# Fitting a minibinder to the C-terminal helix of a DUF924 protein

Target, a DUF924 domain-containing protein from Alphaproteobacteria: MIGTFHNVLEFWFAEGMARNWFGGHDAFDAEVKERFGSTLQAAAAGQLEDWKETVDGRLALIIVLDQFSRNIHRDDAAAYDNDPAALALAQHAFRMGDDLWLKTYRPDDWRTFLYLPFMHSEDLEDQRRCLELYQMHGPEHGVVHARHHLDIVARFGRFPHRNAILGRDSTPEELAFLAVKEIAG

Starting design, a 94-residue minibinder: SEGTQRFLEIVGEHPDEYRKFVALLLKLYKQGQLTEEIVEALIEEIEEGGDPHKDDIVAFLKELLELAKVKDDDGEADQKIKEILEELMKKANQ

Structure prediction before any mutation:
Amino acid sequence: MIGTFHNVLEFWFAEGMARNWFGGHDAFDAEVKERFGSTLQAAAAGQLEDWKETVDGRLALIIVLDQFSRNIHRDDAAAYDNDPAALALAQHAFRMGDDLWLKTYRPDDWRTFLYLPFMHSEDLEDQRRCLELYQMHGPEHGVVHARHHLDIVARFGRFPHRNAILGRDSTPEELAFLAVKEIAG
Amino acid sequence: SEGTQRFLEIVGEHPDEYRKFVALLLKLYKQGQLTEEIVEALIEEIEEGGDPHKDDIVAFLKELLELAKVKDDDGEADQKIKEILEELMKKANQ
């Protein structure tokens, strides 16, 4: 069942759901796949164009393309397949003023999902835009994450941690970076 | 060998902290990727970081670099690299 954009938002922003957003949780990933696997397929096939007509619809579709892709395709290259579409939709949402509208009637954490497609981009200008958005609108702990992602893309032109799964050869500098990051200290 | 012995001690004292790093070094070695260029990049990455043992890790990596530079020895230096990394892995797993 494909569901509606309301179903996506009610699920994602349900009380207590935030603890699941940014961790690799097998049970949560399985629930997203069970409930929204067909919705992701429809979004990726361009079949949910009517969701783009409203602020909430655009946000829900961005979450499906950017977040559900990662839940459903954890540790798979397919997790990244919809990133260009999610980014294009986020750019459109900002041109429509969606972040300002969401600020008037939704809690602050809703609009941060408009920023995440920029943070997931391997393009330096998108990374700079993400940092600017977090600096202007918060939350403050998101600025640290945005700066970290920007620094990686500025240094390597891409995210080295994706190289293996995407079949990209790492440079010696990327391999050293990945190796040293394994030190827990 | 002094740098290597010191790093073996550090890994033995802090196995959880270094286990994944040592395992990745051994993996790179087995894949033929623990080259001079990569060891030089590792030295630079450690020197730029804030590991409390960075001077000792750099001393170890410089010893590895010297072994990686050796040519025309019928694989003797390569076998030494293998033995060092396997001993480090044993320390990391205790």

The site comprises the target's helical stretch from P172 to E182, the tail beginning at I183 and A184, and R155 on a neighbouring helix. The binder meets it with helices 2 and 3. Throughout, residues numbered 155 or higher are the target's, and those up to 94 are the binder's.

All structures and binding outcomes here are computed, not measured. Each mutant is made from and compared with the working design, the best one so far.

## Helix 2 and the surface around A179

Problem 1. Will L24A+G49T let the binder engage the target more strongly?

Solution. Yes, far more strongly in the prediction. On helix 2, A24 keeps the contact that L24 makes with A179, while loop residue T49 adds only a glancing touch on V180. Leucine may crowd a spot where alanine lets the helices settle together, but neither substitution is tested alone. This mutant becomes the working design.

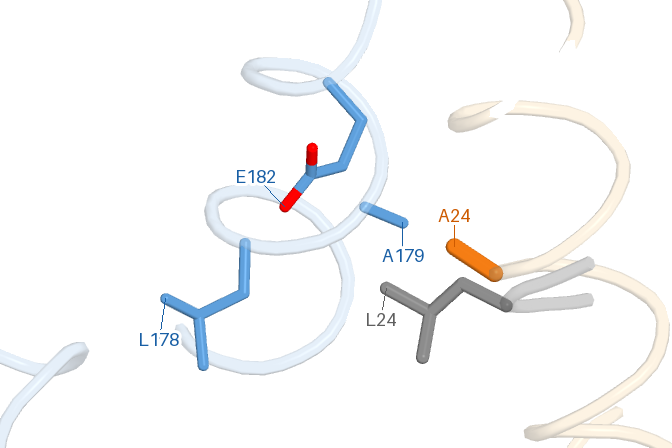
L24A beside target L178, A179 and E182, with the old side chain gray, the new one orange and target residues blue. Each close-up shows one of several predicted models, with close polar atoms joined by dashes; a bond that most other predictions lack is treated as absent in the text.

Problem 2. What is the expected effect of F21I+A24Y+Q33W on binding?

Solution. It is expected to diminish binding greatly. In the working design, F21 lies across A179, V180 and I183, A24 sits against A179, and loop residue Q33 grazes L175. The mutant cannot be placed reliably on the target. Losing the ring at 21 while adding one at 24 plausibly spoils the fit of helix 2, and the mutant is dropped.

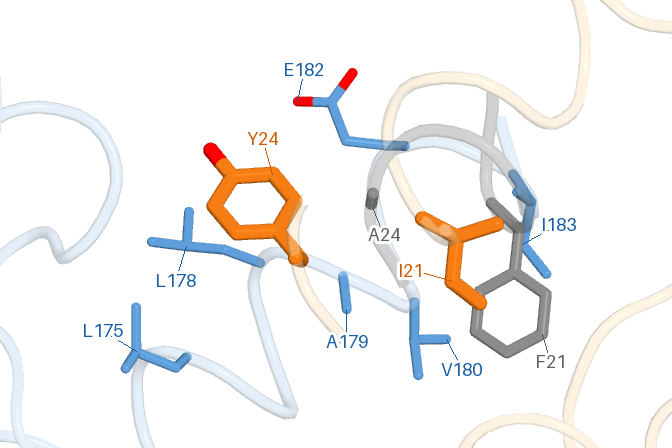
F21I+A24Y with target L175, L178, A179, V180, E182 and I183.

Problem 3. If E17R+L28I+I46M were the only difference from the working design, would binding remain the same?

Solution. Yes, predicted binding stays about the same. On helix 2, R17 keeps the backbone hydrogen bond to A184 and adds packing against I183 and A184, while I28 has looser contact with L175 than leucine does. On helix 3, M46 trades V180 for I183. K20 also reaches G185, and Q33 settles on L175. The gains and losses may cancel, and nothing is carried forward.

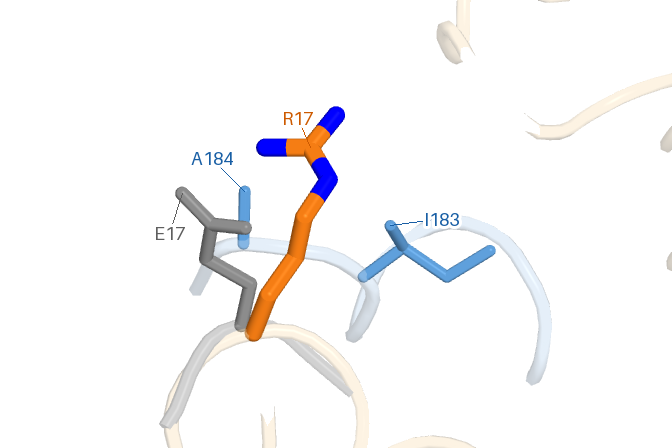
E17R next to target I183 and A184.

## Helix 3 and its neighbours across the interface

Problem 4. Will E45V+D51E let the binder engage the target more strongly?

Solution. No, it is predicted to engage less strongly. E45, on helix 3, rests against A176, F177 and V180 while its carboxylate forms a salt bridge with R155. Valine keeps the packing but cannot pair with arginine, which is the likely cost even though binder E48 now bridges to R155. Loop position 51 only brushes I183 with either side chain. The working design stands.

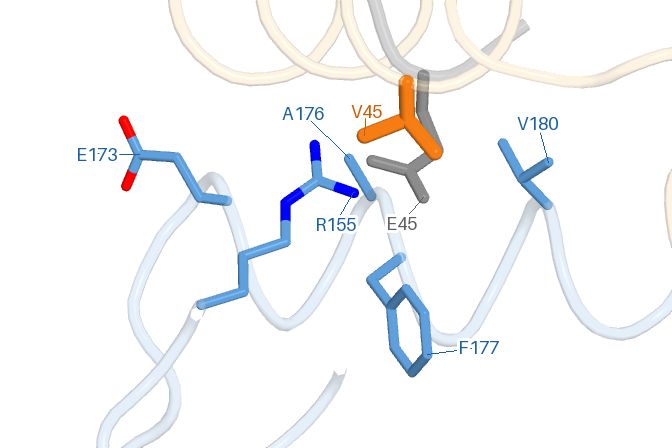
E45V among target R155, E173, A176, F177 and V180.

Problem 5. What effect is F21W+I38A+D51E expected to have on binding?

Solution. A large decrease is expected, so the mutant is set aside. W21 keeps A179 and I183 but exchanges V180 for E182. On helix 3, A38 gives up most of isoleucine's contact with P172, and E45 loses A176. E51 stays marginal. New contacts from Q33 to L175 and A41 to E173 do not compensate. The larger ring, the gap at 38, or both could be responsible.

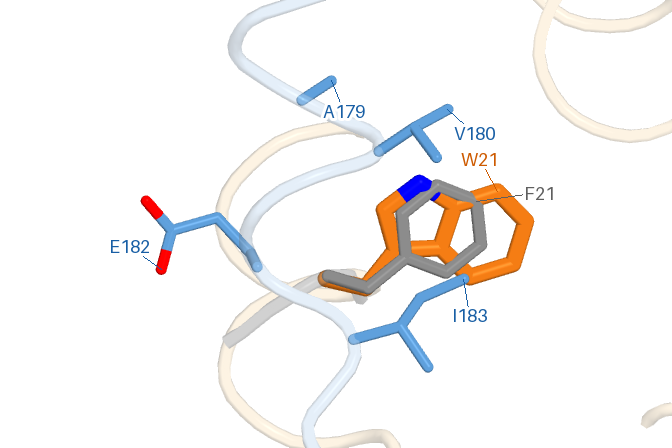
F21W with target A179, V180, E182 and I183.

Problem 6. If E17V+E45W were the only difference, would binding remain the same?

Solution. No, predicted binding decreases. V17 preserves the backbone bond to A184. W45 retains glutamate's packing partners, adds packing on R155 and F156, and hydrogen-bonds to the E173 backbone. However, the salt bridge is gone, and binder E44 now lies near the similarly charged E173. As with valine, nonpolar contact seems a poor replacement for the charge pair. Neither substitution is kept.

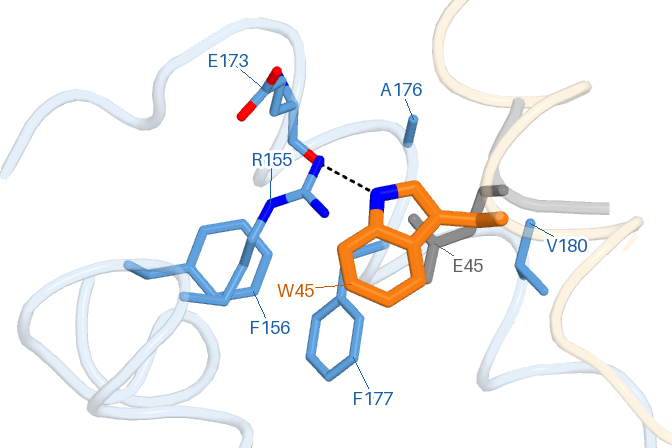
E45W among target R155, F156, E173, A176, F177 and V180.

Problem 7. Will G12S+E17T let the binder engage the target more strongly?

Solution. No, about as strongly in the model. Position 12, on helix 1, has no lasting target contact either way. T17 makes the same bond to A184 as E17, and a bond between backbones needs no particular side chain. F21 gains contact with E182 to no evident benefit. The working design is unchanged.

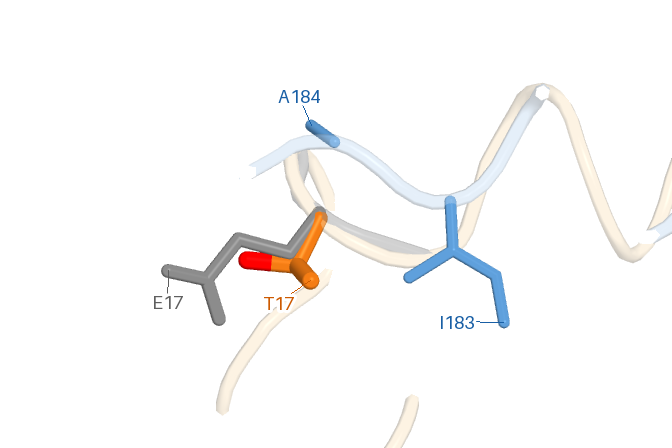
E17T next to target I183 and A184.

Problem 8. What is the expected effect of I38W+L42F+E45Y?

Solution. It is expected to diminish binding sharply. Along helix 3, I38 normally meets P172, L42 meets A176, and E45 pairs with R155. With aromatic rings at all these positions, no dependable bound arrangement emerges. They probably overfill this face, besides removing the charge at 45, though their separate effects are unknown. The mutant is discarded.

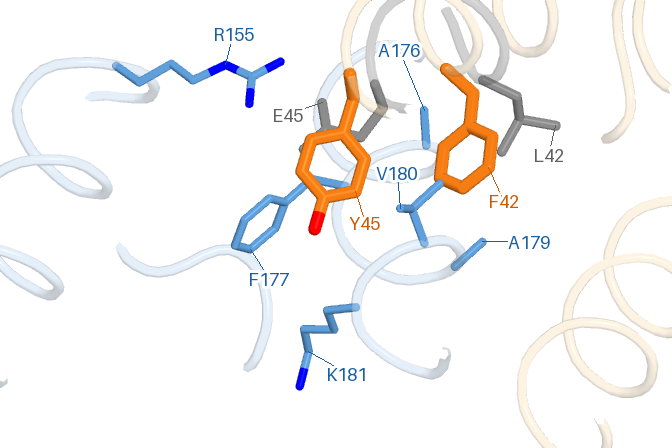
L42F+E45Y overlaid on the working design's pose, with target R155, A176, F177, A179, V180 and K181.

## Along the target helix, from its tail to P172

Problem 9. If E17R+I46M were the only difference, would binding remain the same?

Solution. Yes, the prediction is essentially unchanged. R17 adds packing on I183 and A184 and a further hydrogen bond to the A184 backbone, while M46 moves from V180 to I183. Extra contacts with a tail that may be mobile seem to be worth little. Neither substitution is adopted.

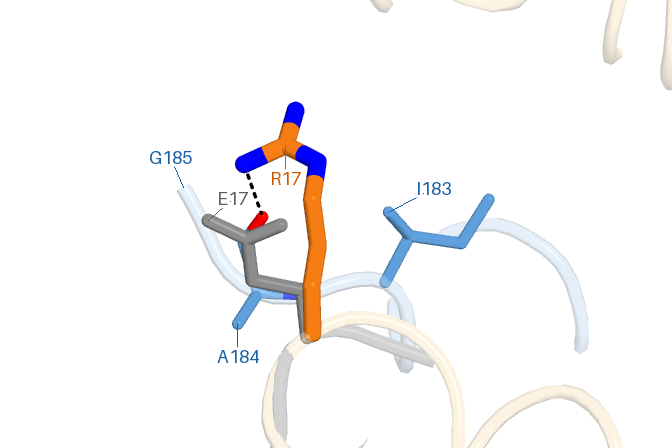
E17R with target I183, A184 and G185.

Problem 10. Will A24E+A41L let the binder engage the target more strongly?

Solution. No, modelled binding is about equal. E24 still touches A179 but brings its negative charge near E182. On helix 3, L41 presses against P172 and E173, which alanine only skims. Better packing may offset repulsion, or both may matter little. Position 24 evidently has room for a flexible side chain in this pairing. The working design stays.

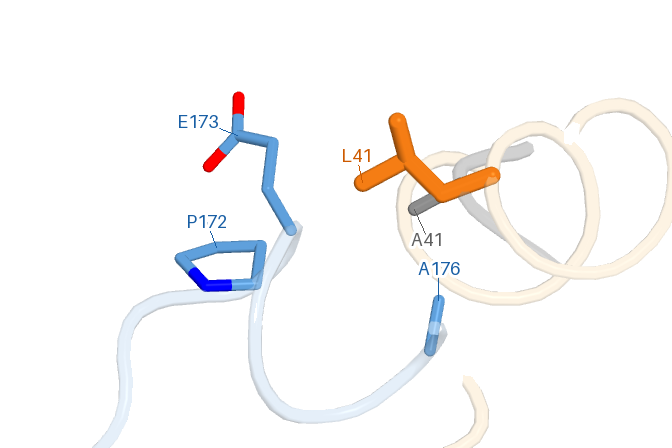
A41L beside target P172, E173 and A176.

Problem 11. How is F21N+L28G expected to affect binding?

Solution. Binding is expected to fall steeply, and the mutant has no trustworthy position on the target. Asparagine puts a small polar group where F21 covers A179, V180 and I183. Glycine removes the side chain resting on L175 and may loosen helix 2. Lost hydrophobic contact is the likely explanation, and both substitutions are left behind.

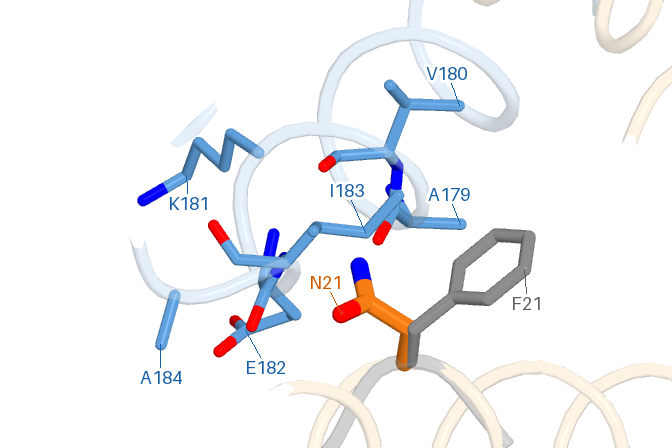
F21N overlaid on the working design's pose, with target A179 through A184.

Problem 12. If D16S+I38V+D51E were the only difference, would binding remain the same?

Solution. No, predicted binding increases. V38 keeps isoleucine's contact with P172 and adds L175. Elsewhere F21 gains E182, Q33 gains L175, and A41 gains P172. S16 and E51, like the aspartates they replace, merely graze A184 and I183, respectively. The slightly smaller valine may let helix 3 seat more closely, but its share is not isolated. All three substitutions enter the working design.

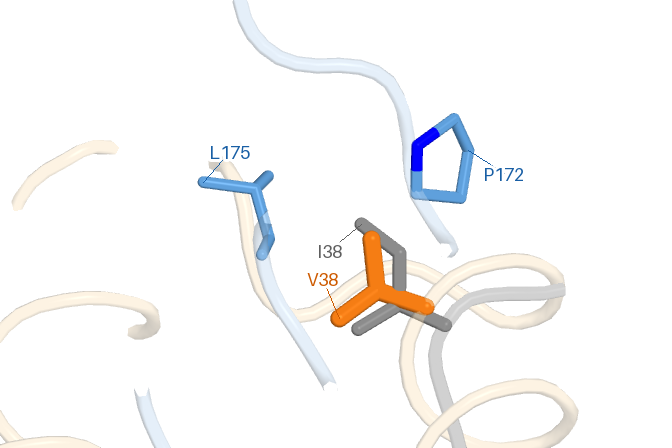
I38V beside target P172 and L175.

## The patches around I183 and L175

Problem 13. Will E37D+I46K+E51M let the binder engage the target more strongly?

Solution. No, far less strongly by prediction. D37 still meets P172, K46 keeps V180 and adds I183, and M51 closes onto I183, while E45 loses A176. The contacts alone hardly explain so large a drop. A reasonable inference is that lysine's charge is costly against a nonpolar patch where uncharged methionine is tolerated. The mutant is not kept.

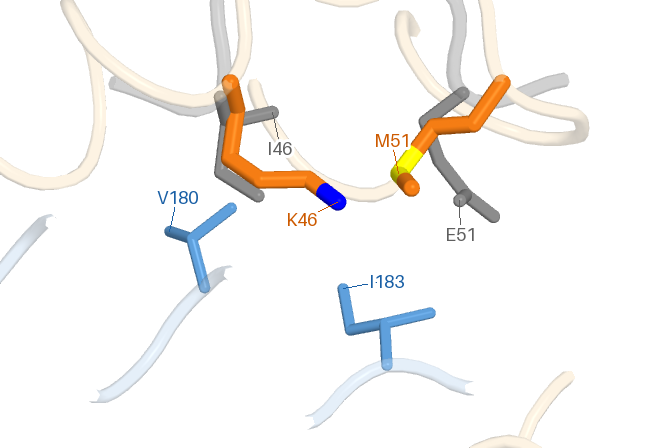
I46K+E51M with target V180 and I183.

Problem 14. What is the expected effect of Y18D+I46L on binding?

Solution. It is expected to diminish binding. Y18, on helix 2, lies against I183, which the short, charged aspartate scarcely reaches. L46 only skims V180 and I183, whereas isoleucine sits firmly on V180. E51 gains contact with I183, but the patch appears less well covered by nonpolar side chains. Either substitution could be at fault, and both are dropped.

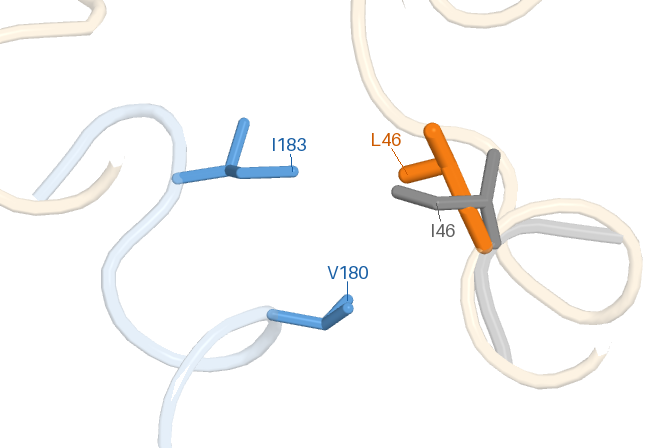
I46L with target V180 and I183.

Problem 15. If E17R+V22I+D73S were the only difference, would binding remain the same?

Solution. Yes, computed binding is much the same. R17 again keeps the backbone bond and adds packing on A184. Position 22 on helix 2 and loop position 73 make no sustained target contact before or after, which fits the result. The working design is retained.

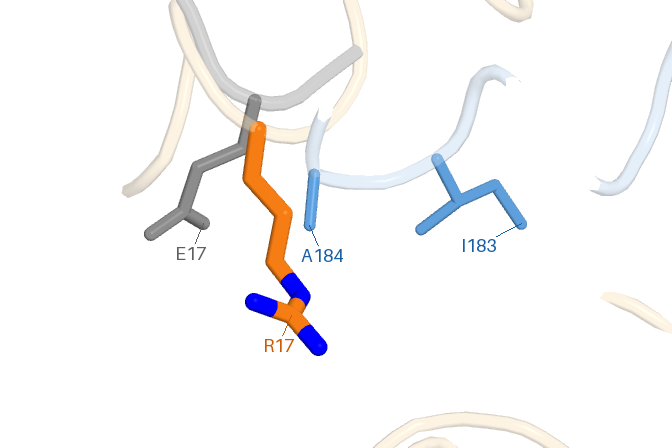
E17R beside target I183 and A184.

Problem 16. Will E17R+Q33L+I46M let the binder engage the target more strongly?

Solution. No, it is predicted to engage about as strongly. L33 rests on L175 just as glutamine does. R17 adds packing on I183 and A184, and M46 holds V180 while reaching I183, but F21 loses E182. Added contact with the tail again brings no net advantage, so nothing is carried forward.

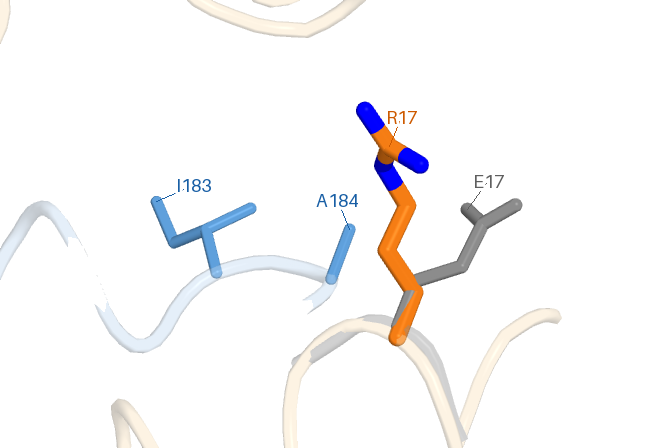
E17R with target I183 and A184.

Problem 17. What effect is E17T+M89Q+Q94N expected to have?

Solution. No appreciable effect on binding is expected. T17 preserves the backbone bond to A184. Position 89 on helix 5 and position 94 at the chain's end form no stable contact with the target in either design. The working design stays as it is.

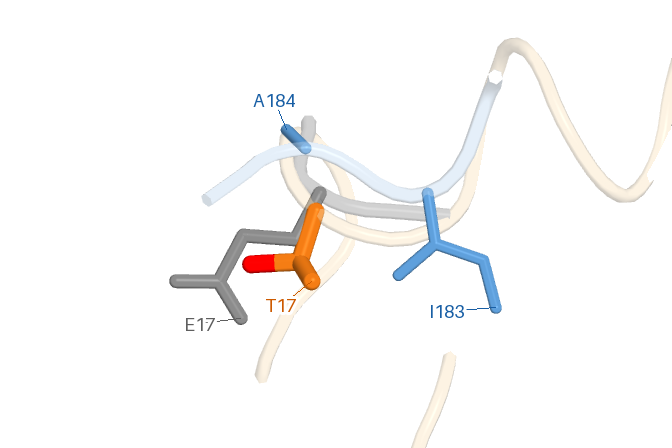
E17T beside target I183 and A184.

Problem 18. If F21D+L28K were the only difference, would binding remain the same?

Solution. No, predicted binding decreases greatly, and no credible complex is obtained. In the working design, F21 spans A179, V180, E182 and I183, and L28 covers L175. Burying charges on these mostly nonpolar surfaces is probably costly, and D21 may also repel E182. As in Problem 11, the two positions change together and cannot be weighed separately. The mutant is rejected.

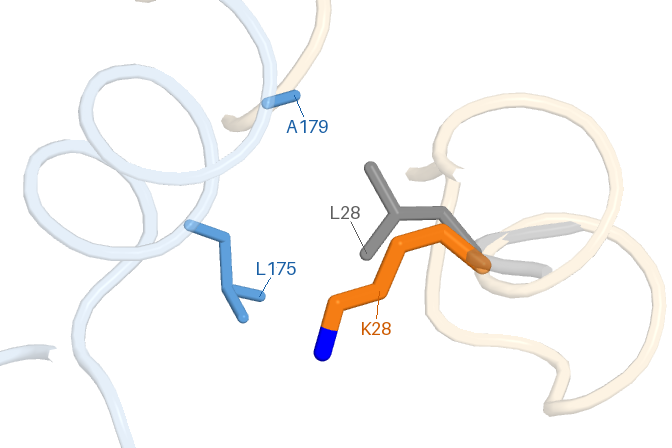
L28K overlaid on the working design's pose, with target L175 and A179.

## The whole interface

The best design is the mutant from Problem 12. It carries D16S+L24A+I38V+G49T+D51E relative to the start and is predicted to bind far better.

Its sequence: SEGTQRFLEIVGEHPSEYRKFVAALLKLYKQGQLTEEVVEALIEEIEETGEPHKDDIVAFLKELLELAKVKDDDGEADQKIKEILEELMKKANQ

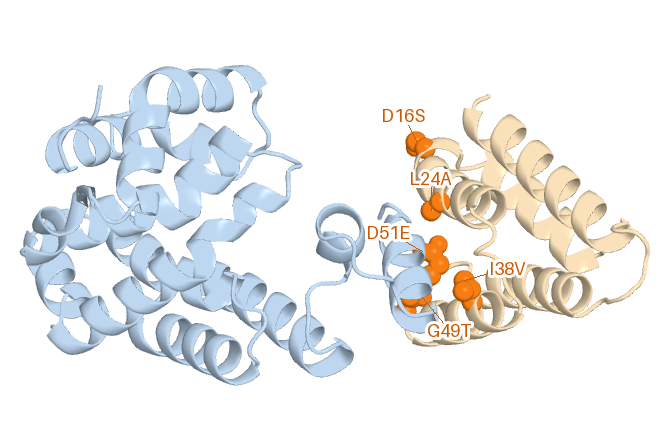
The final complex, with the target pale blue, the binder pale orange and side chains that differ from the start as orange spheres.

The predictions favor a closely fitted hydrophobic face along the target's C-terminal helix. On binder helix 2, this means phenylalanine at 21 over A179, V180 and I183, flanked by Y18 on I183 and L28 on L175, with a small residue at 24 facing A179. On helix 3, they favor moderate aliphatic side chains: V38 on P172 and L175, L42 on A176, and isoleucine or methionine at 46 by V180 and I183. Glutamate at 45 supplies both packing and a salt bridge to R155. Position 17 binds through its backbone and accepts varied side chains.

Because every mutant combines substitutions, these preferences for single positions are inferences. The predictions argue against polar or charged residues at 18, 21, 28 and 46, against bulky new rings where the helices meet, and against giving up the acid at 45, even for a side chain that touches more of the target.